Scientist: The target is the Cu-Zn superoxide dismutase of Hydra vulgaris, and the site is a face of β-strands with adjoining loops.

The target sequence is MWWYLFAIALNVNCAPVSQEDGNVIKRYPYIVRNENRIVALVELQGNNIKGEIWFDQSYNDATYIEGYISGVSPGKHGFHIHEFGKLSDGCKDAGAHYNPLMVNHGGNMDKVRHIGDLGNIDVGKDGVVQLSLKDTVVNLFGNYSVIGRTLVVHLNEDDLGKADNEESKKTGNAGPRIACGIIKRVMHY

The starting minibinder is MSALEKFMRKLAEELGLTPEEYEKVAERFEKYAPPNMSEKSKRSMFLFLANRHLREKFYREGRRR

How should we read the comparisons?

Colleague: All structures and binding effects here are computed, not measured. Each candidate is built from, and compared with, the best design so far, the incumbent.

Scientist: Binder R52, in helix 3, packs against target W54. What does R52H do?

Colleague: It is predicted to weaken binding, so the starting design stays. No reliable pose emerges, but the shorter histidine may cover the tryptophan less well.

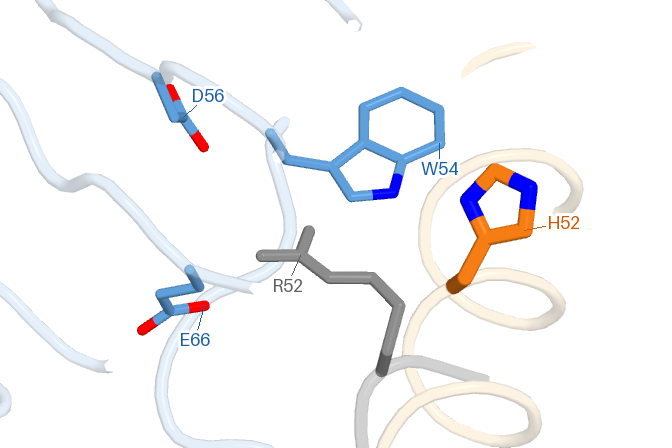
R52H near target W54, D56 and E66, with the old side chain gray, the new one orange and target residues blue. These views use one predicted model apiece and draw its polar contacts as dashes; the discussion ignores those that don't recur across predictions.

Scientist: What about Y32H, M45I and R52Y? Binder Y32, in helix 2, grazes target K50, E52 and S70, while M45 and R52 rest on target Y68 and W54.

Colleague: Predicted binding hardly changes, and the incumbent stands. H32 hydrogen-bonds to target E52 and Y68, and I45 and Y52 keep their predecessors' partners. The shifted pose brings binder R55 near target R37, so repulsion may offset the gains.

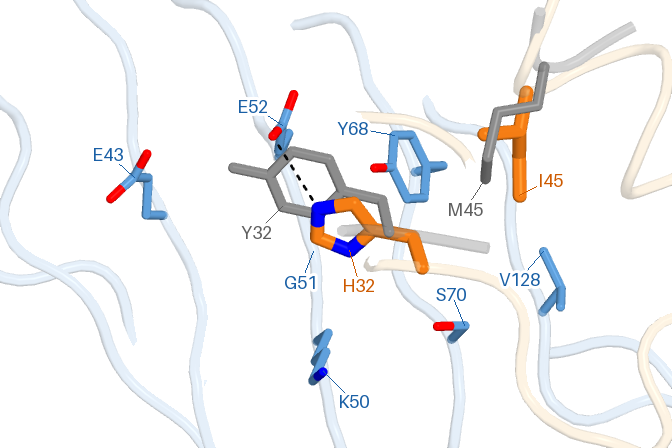
Y32H and M45I near target K50, E52, Y68 and S70.

Scientist: And P34S with R52K? The binder's loop proline lies against target S70, and its arginine against W54.

Colleague: This pair is predicted to improve binding and becomes the incumbent. K52 retains the tryptophan contact, S34 only brushes target S70, and binder S44 gains a backbone hydrogen bond with target Y68. The binder may settle better, though neither mutation can be credited alone.

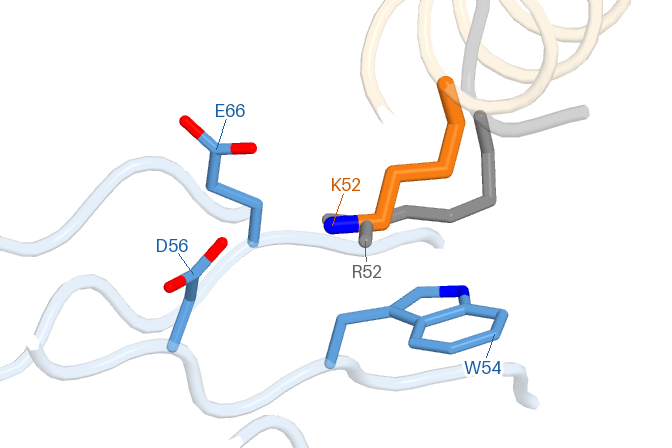
R52K near target W54, D56 and E66.

Scientist: Take K52F, Y59D and E61I, in helix 3. K52 contacts target W54, Y59 contacts target R37 and Y189, and E61 has no steady partner.

Colleague: They are predicted to impair binding severely and are dropped. Without a dependable pose the cause is uncertain, though aspartate would give up the tyrosine's broad packing surface.

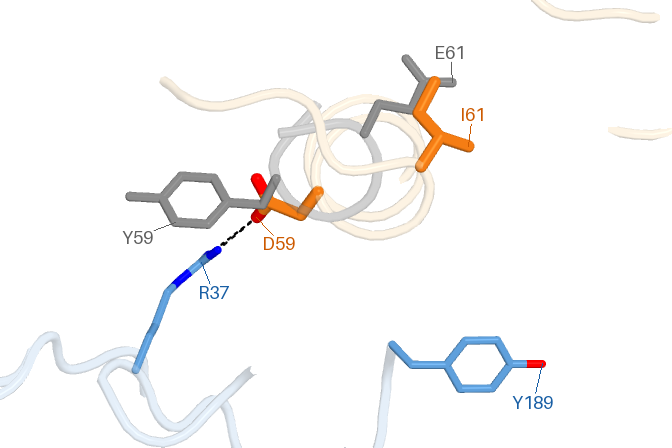
Y59D and E61I with target R37 and Y189.

Scientist: Binder R28 forms a salt bridge with target E52, and binder S41 hydrogen-bonds to target D126 beside V128. How do R28K and S41V fare?

Colleague: The candidate is predicted to weaken binding greatly and is discarded, with no trustworthy pose. Valine lacks serine's hydroxyl, and lysine has less reach than arginine, so either polar link could suffer.

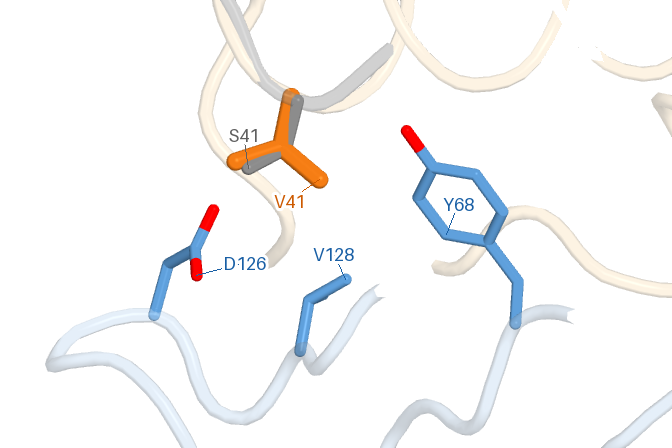
S41V, overlaid on the earlier pose, near target Y68, D126 and V128.

Scientist: Consider R28Q, M45Y and E56D. R28 pairs with target E52, and M45 lies on target Y68. Binder E56 bonds to target R37 and Y189 but sits near target D56.

Colleague: Together they are predicted to impair binding sharply, so the incumbent remains. No convincing pose is available. Glutamine cannot keep the salt bridge, but the other mutations may matter too.

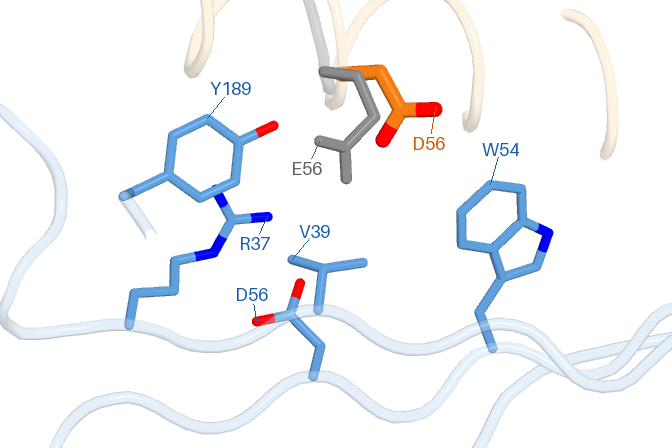
E56D, overlaid on the earlier pose, near target R37, W54, D56 and Y189.

Scientist: What of R28M, K31F and S38H? R28 and K31 form salt bridges with target E52 and E43, and the binder's loop residue S38 hydrogen-bonds to target D126.

Colleague: This set is predicted to weaken binding greatly and is rejected. Its placement is unresolved. Removing positive charges that face target glutamates is a plausible cause, as is crowding D126 with histidine.

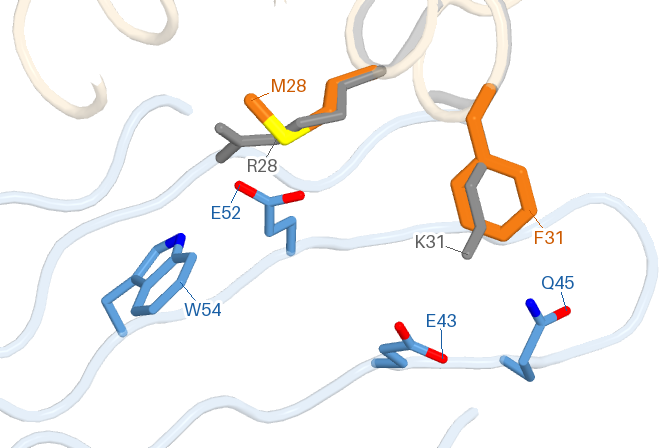
K31F and R28M, overlaid on the earlier pose, near target E43, E52 and W54.

Scientist: What does E56M do alone? That binder glutamate has a salt bridge to target R37, a hydrogen bond to Y189 and a like-charged neighbour in D56.

Colleague: It is predicted to strengthen binding greatly and gives a new incumbent. M56 packs against target V39 and W54. As the pose adjusts, binder F48 reaches W54, binder Y59 reaches V39, and binder K52 pairs with target E66. Hydrophobic packing and relief from repulsion probably outweigh the lost polar bonds.

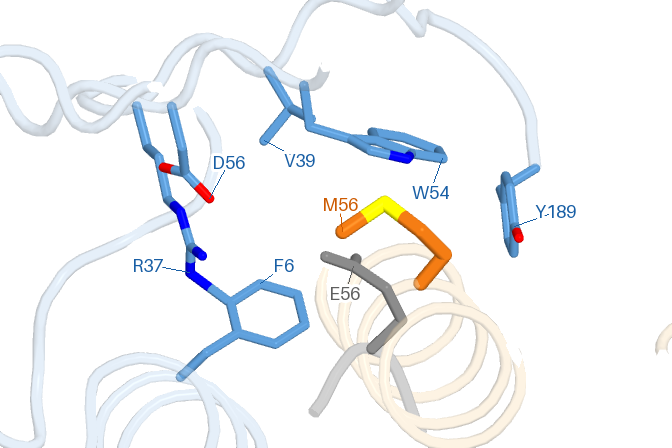
E56M near target R37, V39, W54, D56 and Y189.

Scientist: How about R55F with Y59L? R55 pairs with target E66, and Y59 lies against target R37 and V39.

Colleague: Predicted binding is about the same, so neither is kept. F55 covers target I31, R37 and V39, while L59 meets target I31, M187 and Y189. Losing the salt bridge and binder M56's contact with V39 may cancel the new packing.

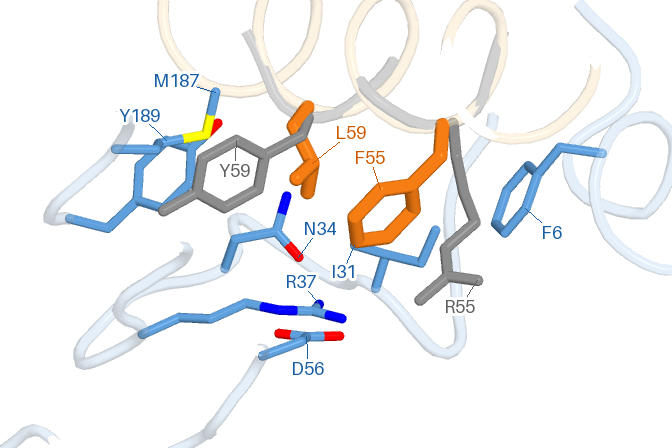
Y59L and R55F near target I31, R37, M187 and Y189, with the old binder overlaid on the new pose.

Scientist: Now Y32T, R55L and R63L. Y32 packs along target K50, G51 and E52, R55 pairs with target E66, and R63, in the tail, grazes target M187.

Colleague: These are predicted to improve binding, and all carry forward. T32 sits on target G51 and keeps a backbone hydrogen bond with S70, while both leucines make only glancing contact. Binder A33 and S34 gain backbone hydrogen bonds with target K50 and S70. The smaller threonine may let that loop nestle closer, though its effect is not isolated.

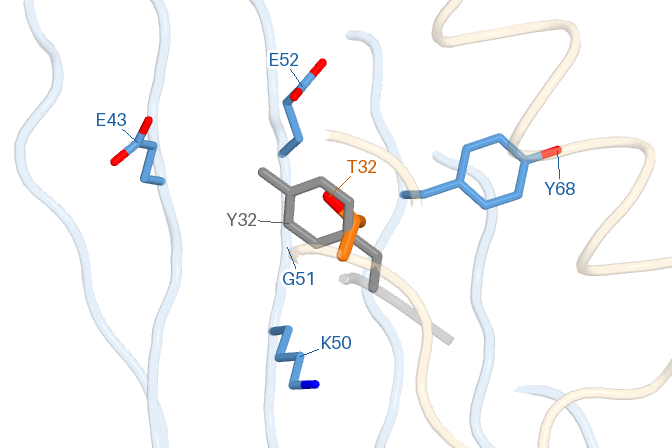
Y32T near target K50, G51, E52 and Y68.

Scientist: And R60F, L63R and R64I? R60 skims target V186, M187 and Y189, L63 skims target C14, and R64 has no lasting contact.

Colleague: The combination is predicted to strengthen binding and takes over as incumbent. F60 packs across the target's end, V186 through Y189, and binder H53 and K57 also engage Y189, although binder Y59 loses hydrogen bonds. Neither R63 nor I64 holds a partner, so the ring's packing is the likeliest explanation.

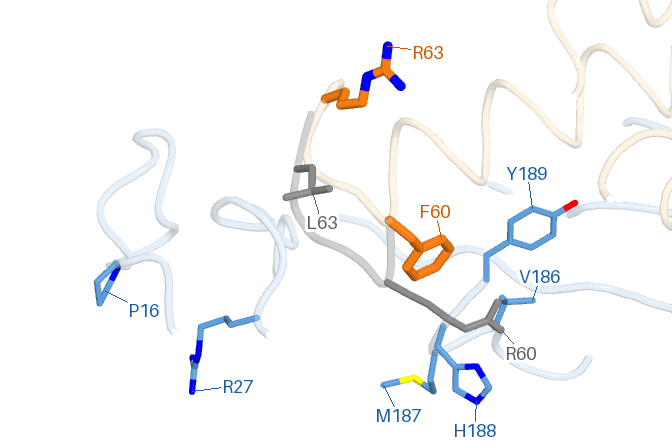
R60F and L63R with target V186, M187, H188 and Y189.

Scientist: What happens with M37Y and F48M? Binder M37 rests on target S70 and V128, and F48 spans target W54, E66, G67 and Y68.

Colleague: They are predicted to impair binding heavily and are set aside. Y37 keeps its neighbours, but M48 loses target W54 and E66, and binder A33 and S34 lose hydrogen bonds. Methionine may cover the strands poorly, or tyrosine may displace the loop.

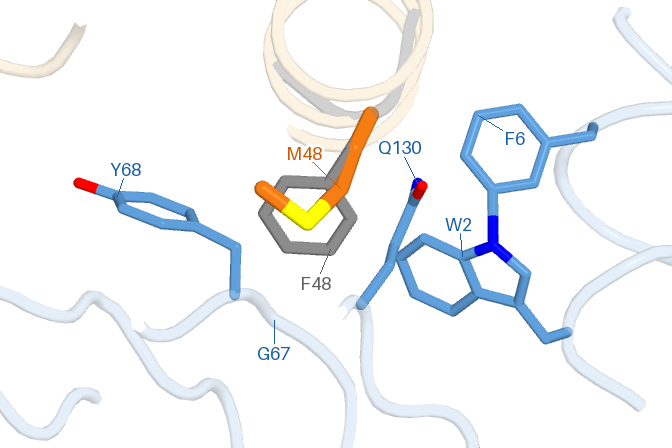
F48M near target G67 and Y68, with the old binder overlaid on the new pose.

Scientist: Take F60H and E61M. F60 covers target V186 through Y189, and E61 brushes target Y30.

Colleague: That candidate is predicted to weaken binding, leaving the incumbent in place. H60 only grazes target Y189, binder K57 loses it, and M61 finds no steady partner. This suggests the patch prefers a larger, less polar ring.

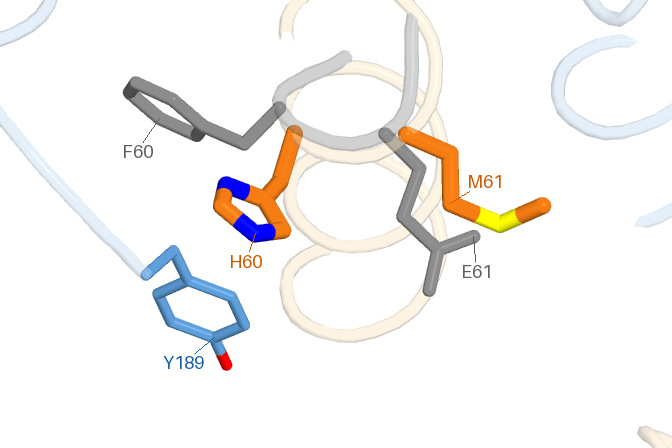
F60H and E61M with target Y189, with the old binder overlaid on the new pose.

Scientist: The binder's terminal R65 has a backbone hydrogen bond with target R37. What about R65T?

Colleague: It leaves predicted binding essentially unchanged and is not adopted. T65 keeps that bond, which probably depends little on the side chain.

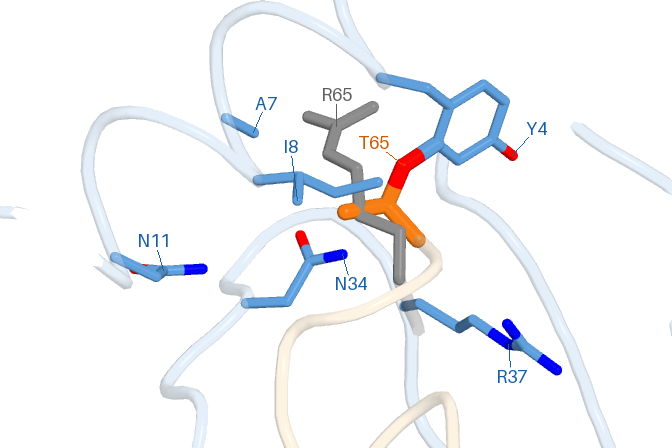
R65T near target N34 and R37.

Scientist: What do S34W and L49Y do? Binder S34 hydrogen-bonds to target S70 and the backbone of G71, while L49 just reaches target E52.

Colleague: They are predicted to impair binding, and the incumbent holds. W34 packs on target G71 and Y49 on target E52, but the serine's hydrogen bonds vanish, as does binder A33's bond with target K50. Added bulk seems a poor exchange for that network.

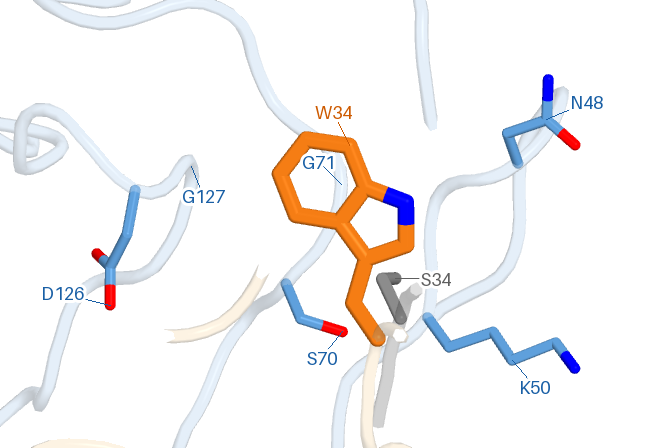
S34W near target K50, S70, G71 and D126.

Scientist: Binder M56 packs against target V39, W54 and Y189. How does M56V compare?

Colleague: Valine is predicted to weaken binding, so methionine stays. V56 keeps target W54 and Y189 but misses V39, and binder H53 loses its hydrogen bond to Y189. Reach probably matters here as well as hydrophobicity.

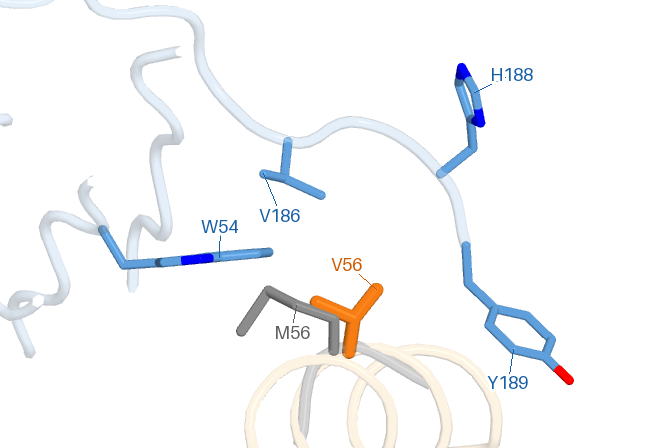
M56V near target W54, V186 and Y189, with the old binder overlaid on the new pose.

Scientist: Which design is best overall?

Colleague: The one carrying Y32T, P34S, R52K, R55L, E56M, R60F and R64I. It is predicted to bind far better than the start, with a confidently modelled interface.

Its sequence is MSALEKFMRKLAEELGLTPEEYEKVAERFEKTASPNMSEKSKRSMFLFLANKHLLMKFYFEGRIR

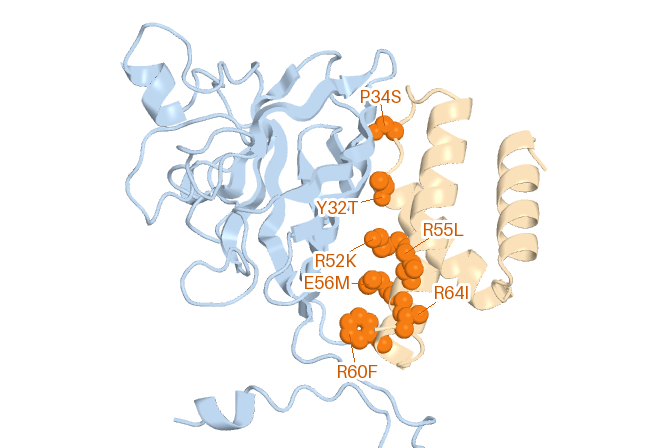
The final complex, with the target pale blue, the binder pale orange and side chains that differ from the start as orange spheres.

Scientist: So what does this target want from a binder?

Colleague: The predictions favor hydrophobic coverage from helix 3: an aromatic ring at binder position 48 over target W54 and Y68, a long nonpolar chain at 56 reaching target V39, and phenylalanine at 60 against the target's end. Binder K52 combines packing on W54 with a salt bridge to target E66.

They also favor keeping the binder's polar anchors: R28 against target E52, and small hydroxyl side chains at 34, by target S70, and at 38 and 41, by target D126. Apart from position 56, most of these preferences rest on combined mutations and are less certain.

The predictions argue against an acidic or short side chain at binder position 56, histidine at 52 or 60, and bulky replacements for the loop serines.